User: The target is the PEP-utilising enzyme mobile domain-containing protein from the Parcubacteria group.

Target sequence: MGIGVTPFITKGRVVVVLDPHNTQAIANLKPGSVLITKTTDPTWAPIITAVGGKGALVTEIGGPLAHGAIVARDLGIACVQNVPGVTKRFKTGDLIEVDGKNGAVTLIKEAEQTPN

Starting minibinder: GRIASEAELIRRWARELYKRFKKLGREYDPKNKEDRKDVLRIWNRVISKYRKEGIEVEGGDLEEKTILKMAGIALIVLVKNYPWLNQ

The predicted pose of the binder on its target:
Amino acid sequence: MGIGVTPFITKGRVVVVLDPHNTQAIANLKPGSVLITKTTDPTWAPIITAVGGKGALVTEIGGPLAHGAIVARDLGIACVQNVPGVTKRFKTGDLIEVDGKNGAVTLIKEAEQTPN
Amino acid sequence: GRIASEAELIRRWARELYKRFKKLGREYDPKNKEDRKDVLRIWNRVISKYRKEGIEVEGGDLEEKTILKMAGIALIVLVKNYPWLNQ
């Protein structure tokens, strides 16, 4: 359970981004993605914007007035802040539901393991 | 008046950045002083266009350091990888 920030509920594929300058990680983002990260600052705004109006934001650290929460409200997307360990609980490709109203993040289907 | 959100400002700015560097025939280089000047000039130009149209802009007072850090990210996530911004 985390802090629900916006009154939206969305299902989407997780993209975990730990470093906003990791070009390989951010290249996985597309409209509808659920962005999962540790924390946000103003430099994250383009990354958050990239999930589009049908995406979502989930962070490990942050409150209802964090910059990421402000951007999420502007976009009208599901946002849950302050979910401990969330960057390790889910992985890129997982299908999850983000309930911004109740502060809940729920696994629907694990990512299929990518062949080497 | 209408208010342009920070996300709307960033989307429009990213599209203008893409057009600029496409016209130059090369990618944005954050170590290049002239490229950094272009990034900031285009940011201010987009804000001025909104204000000329009577539109207030949220996020237009971001620090230059932040704007410069965002530019490379925006070109990757909003333009090159998300063609819906090419409208």

All structures and effects on binding here are predictions, with no assay behind them.

The first mutant has S to G at binder position 5, a loop residue resting against target D74. Where does it land relative to the starting design?

Model: Above it in the predictions, so it becomes the parent, the design that further substitutions build on. G5 only grazes D74, but binder E6 and S5's next neighbour along, A7, gain backbone hydrogen bonds to that aspartate, and binder E58 no longer sits near its like charge. Glycine's flexibility probably lets the backbone turn toward D74.

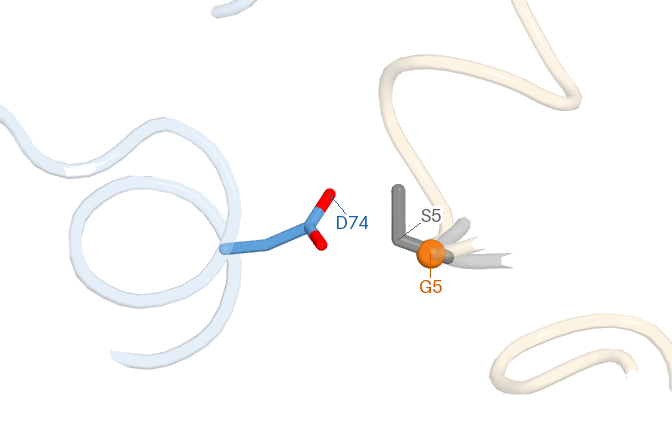
S to G at position 5 beside target D74, with the old side chain gray, the new residue orange and the target's residues blue. In every panel, a dashed line is a polar contact in that particular model; the description keeps to bonds found in a majority of the models.

User: Next come A to S at 7 and R to L at 11 in helix 1, with V to I at 77 in helix 3. On the target, A7 touches D74 and L75, R11 touches T49, and V77 touches I26, L29, P46 and A50. Is this mutant worse at binding than the parent?

Model: No, it's predicted to be better, and becomes the parent. S7 adds a side-chain hydrogen bond to target D74 and reaches T49, L11 keeps T49, and I77 keeps I26 and A50. Binder N81 gains a bond to the target's A50 backbone, though E58 is back near D74. The new hydroxyl and greasier side chains may all help, but their effects can't be separated.

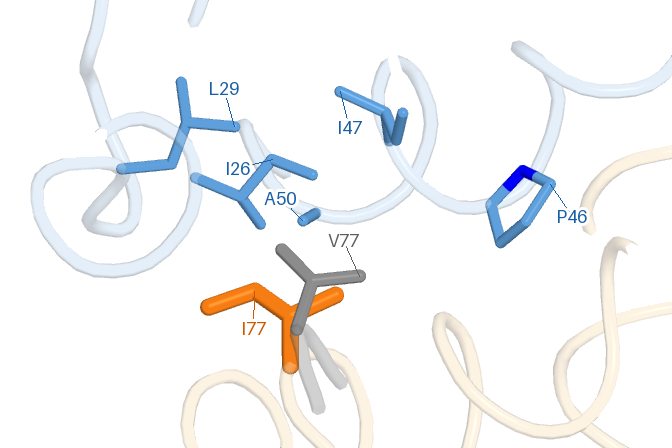
V to I at position 77, with target I26, L29, P46, I47 and A50.

User: Would L to D at 62, a loop residue lying against target P42, make the binder better?

Model: Probably not; it looks far worse. D62 makes no lasting target contact, likely because a short, charged side chain cannot replace leucine against a nonpolar proline ring.

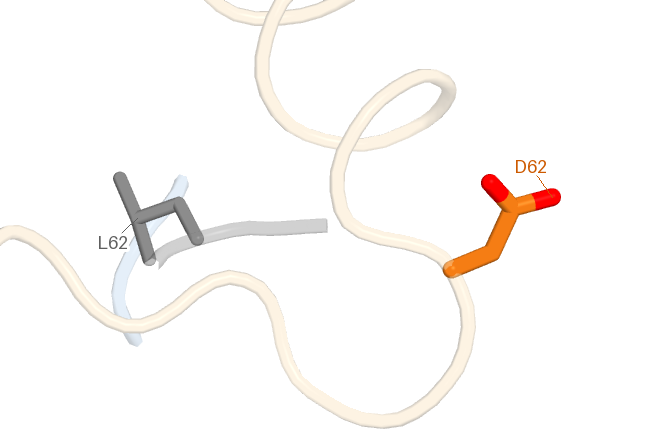
L to D at position 62, with the old binder laid onto the new pose.

User: After G to S at 5, replacing the glycine that grazes target D74, does the binder attach better?

Model: No, it's predicted to attach far less well. S5 leans on D74 again, while binder S7 trades both hydrogen bonds to D74 for one to target T49, and N81 loses its bond to target A50. This supports the idea that glycine lets its neighbours engage D74.

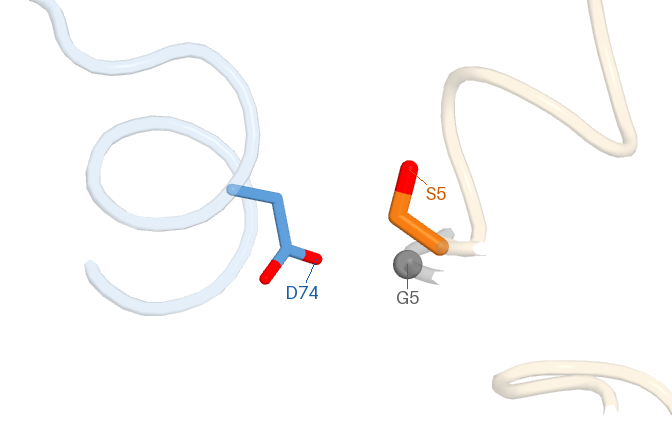
G to S at position 5, with target D74.

User: Take E to Y at 6, M to V at 70 and L to S at 78. E6 hydrogen-bonds to target H67; in helix 3, M70 meets target T43 and P46, and L78 meets P46, T49 and A50. Upgrade or downgrade?

Model: A large predicted downgrade. The binder can't be placed reliably, so its new contacts are unknown. Removing the glutamate while shrinking two nonpolar side chains plausibly strips away too much.

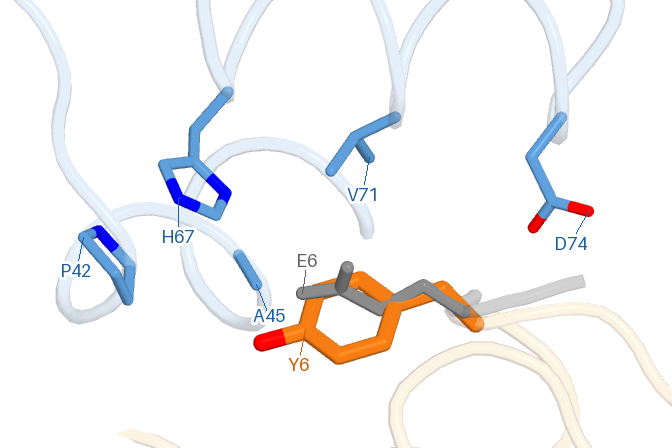
E to Y at position 6, with target P42, A45, H67, V71 and D74.

User: Binder loop residue N81 hydrogen-bonds to the target backbone at L29 and A50 and touches K30 and P31. Where does N to F at 81 land relative to the parent?

Model: Far below it, as modelled. F81 touches all four residues, but its ring cannot make the amide's hydrogen bonds, which probably matter more here than packing.

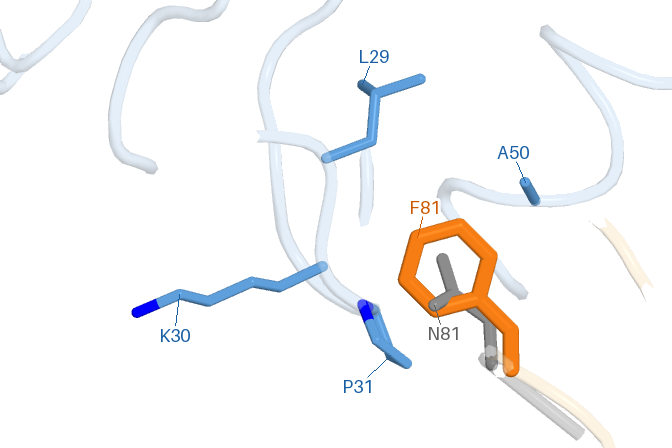
N to F at position 81, with target L29, K30, P31 and A50.

User: Now E to Q at 8, L to G at 11 and I to F at 77. On the target, E8 skims D74, L11 touches T49, and I77 touches I26 and A50. Is this mutant worse than the parent?

Model: Yes, it's predicted to be far worse, with no dependable binding position. Glycine may loosen helix 1 and phenylalanine may crowd the interface, but no single substitution can be blamed.

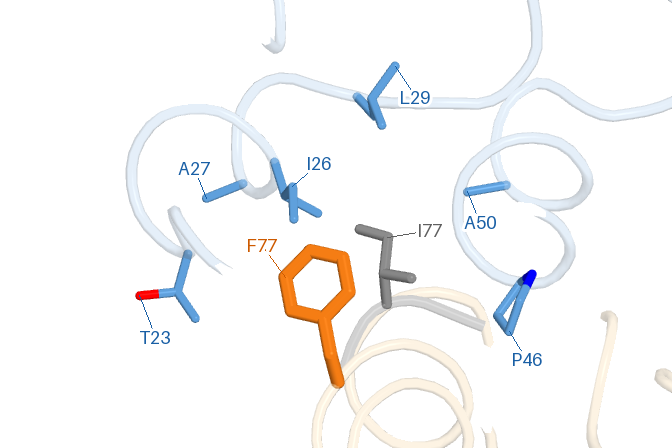
I to F at position 77, with target T23, I26, A27, L29, P46 and A50.

User: Would G to Y at 5, E to K at 8 and L to W at 78 improve the binder? G5 and E8 only brush target D74, while L78 sits against target P46, T49 and A50.

Model: Probably not; it looks far worse, and the modelled placement is uncertain. Losing glycine fits the earlier serine result, and tryptophan may be too bulky, though neither is isolated here.

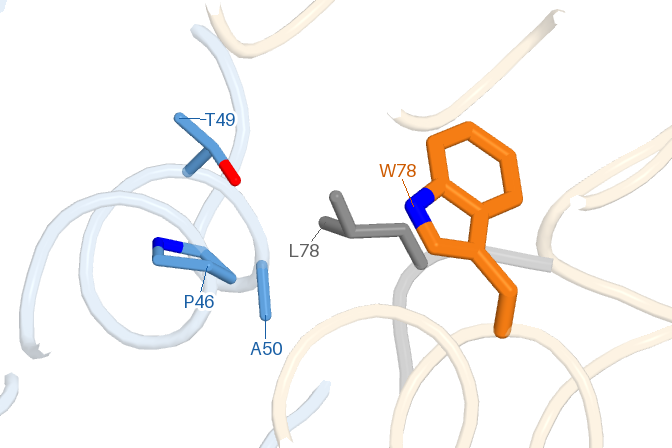
L to W at position 78, with target P46, T49 and A50.

User: In binder helix 3, I76 scarcely reaches target T23. After I to F at 76, does the binder attach better?

Model: Yes, it's predicted to attach better, and this becomes the parent. F76 lies against target T23, I26 and A27. The larger ring apparently spans a gap and buries nonpolar surface on that helix.

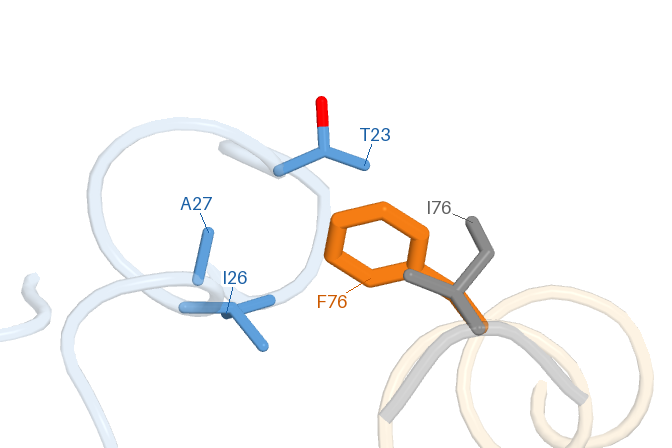
I to F at position 76, with target T23, I26 and A27.

User: Is Y to F at 28, a binder loop position with no regular target contact, an upgrade or a downgrade?

Model: Neither; the prediction is a sideways move, so the parent stays. F28 also sits off the interface, where the hydroxyl seems dispensable.

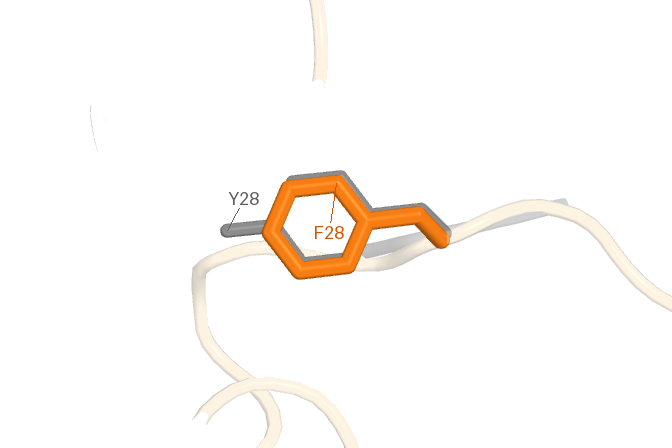
Y to F at position 28, with no target residue near enough to draw.

User: Binder L11 rests on target T49. Where does L to F at 11 land relative to the parent?

Model: Below it, by prediction. F11 still touches T49, but binder Y82 shifts its packing and hydrogen bond from target T49 to A50, and also meets P31. The bulkier ring may push Y82 out of a better arrangement.

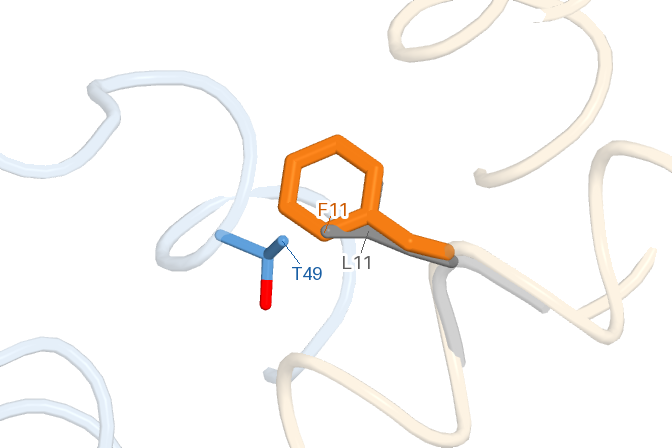
L to F at position 11, with target T49.

User: Binder M70 contacts target T43 and P46. Is M to L at 70 worse for binding?

Model: Yes, far worse in the predictions. L70 keeps both contacts and binder E6 picks up target A45, but binder T66 loses target P42 and T43. Branched leucine may fit less snugly than flexible methionine, disturbing the neighbouring helical turn.

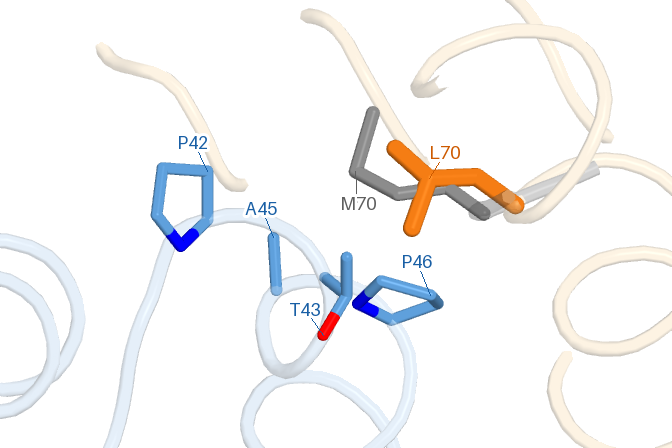
M to L at position 70, with target P42, T43, A45 and P46.

User: Would E to Q at 34, in helix 2 and without a consistent target contact, make the binder better?

Model: Probably not; predicted binding looks unchanged, and the parent stays. Q34 finds no target partner either, so this charge seems to matter little.

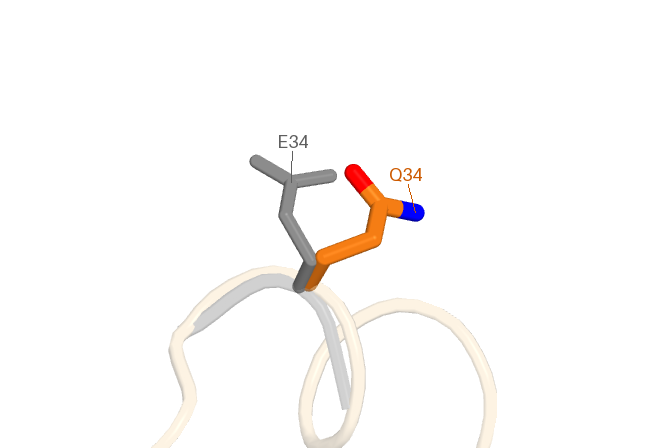
E to Q at position 34, with no target residue near enough to draw.

User: Consider S to L at 7, T to H at 66 and A to L at 74. On the target, S7 bonds to D74 and touches T49 and L75, T66 meets P42 and T43, and the binder's A74 grazes P46. Does this mutant attach better?

Model: No, it's expected to attach far less well, and no trustworthy arrangement emerges. Leucine lacks the hydroxyl that bonds to D74, and all three larger side chains could crowd the interface.

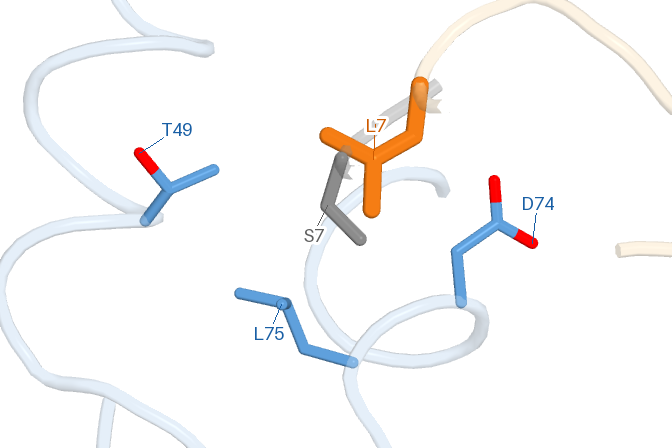
S to L at position 7, with target T49, D74 and L75.

User: Binder F76 covers target T23, I26 and A27. Is F to V at 76 an upgrade or a downgrade?

Model: A predicted downgrade. V76 holds none of those contacts. Like isoleucine, valine is probably too short to cross the gap.

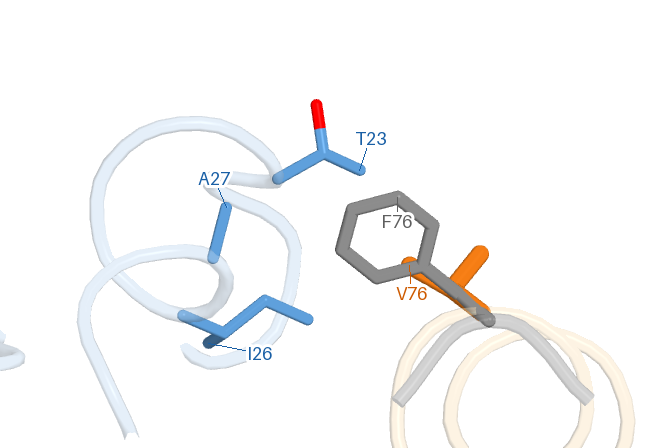
F to V at position 76, with target T23, I26 and A27.

User: Binder loop residue E27 has no stable target contact. Where does E to S at 27 land?

Model: On par in the predictions, so the parent stays. S27 doesn't engage the target either. Binder K80 comes near the like charge of target K30, at no evident cost.

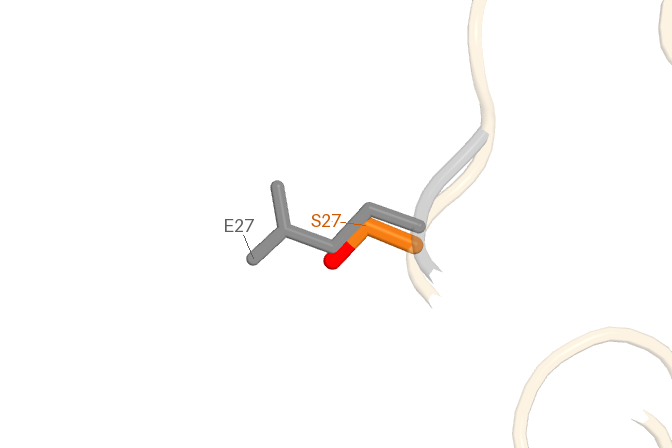
E to S at position 27, with no target residue near enough to draw.

User: In binder helix 1, E8 skims target D74. Is E to N at 8 worse than the parent?

Model: No, they're predicted to be comparable, and E8 is kept. N8 likewise only skims D74, perhaps too lightly for removing the charge to help.

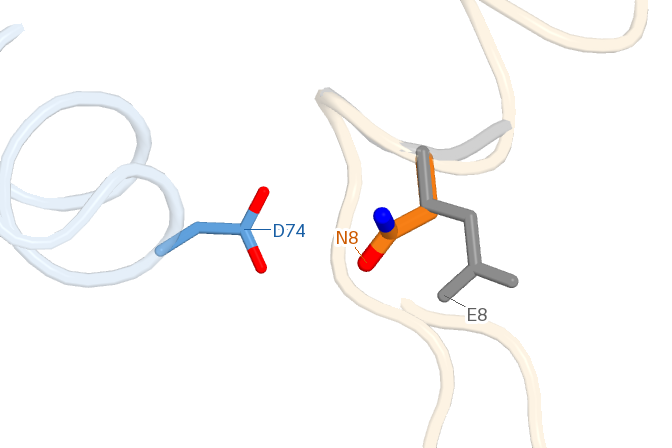
E to N at position 8, with target D74.

User: Would I to M at 10, a helix 1 residue against target A45 and P46, make the binder better?

Model: Probably not; it looks unchanged, so the parent stands. M10 keeps both contacts and adds target T49, while binder E6 reaches target V71. The extra contacts bring no predicted gain, suggesting either nonpolar side chain suffices.

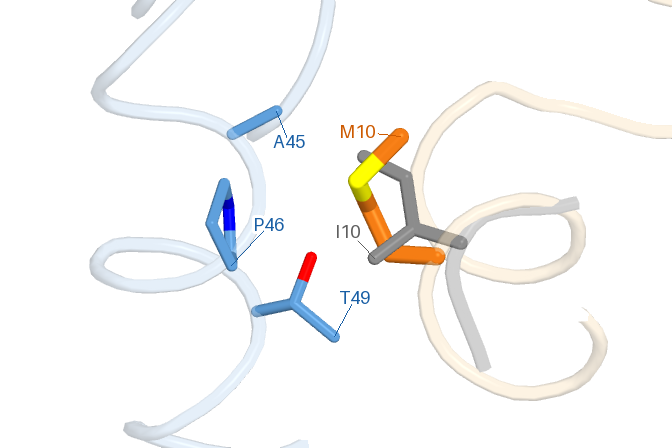
I to M at position 10, with target A45, P46 and T49.

User: Which design is best overall?

Model: The one carrying S to G at 5, A to S at 7, R to L at 11, I to F at 76 and V to I at 77. It is predicted to bind far better than the start, with a confidently modelled interface.

Final sequence: GRIAGESELILRWARELYKRFKKLGREYDPKNKEDRKDVLRIWNRVISKYRKEGIEVEGGDLEEKTILKMAGIALFILVKNYPWLNQ

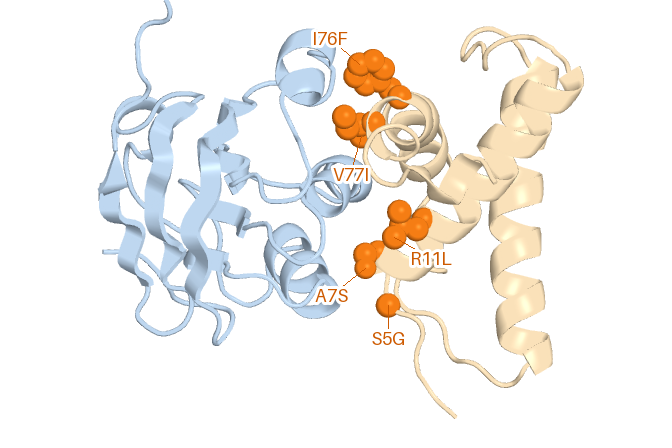
The final complex, with the target pale blue, the binder pale orange and side chains that differ from the start as orange spheres.

User: What does this target want from a binder?

Model: The predictions favor nonpolar packing flanked by hydrogen bonds. Binder I10, L11, L62, T66, M70 and L78 cover the target's P42 to A50 stretch, I77 bridges I26 and A50, and a large ring at 76 reaches T23, I26 and A27. On one flank, flexible G5 and small, polar S7 suit target D74, while E6 bonds to target H67. On the other, binder K80, N81 and Y82 bond to the target's backbone.

They disfavor serine at binder position 5, aspartate at 62, leucine at 70, short side chains at 76 and phenylalanine at 11 or 81. Added bulk at 7, 66, 74, 77 and 78 is suspect too, though that evidence comes only from combined substitutions.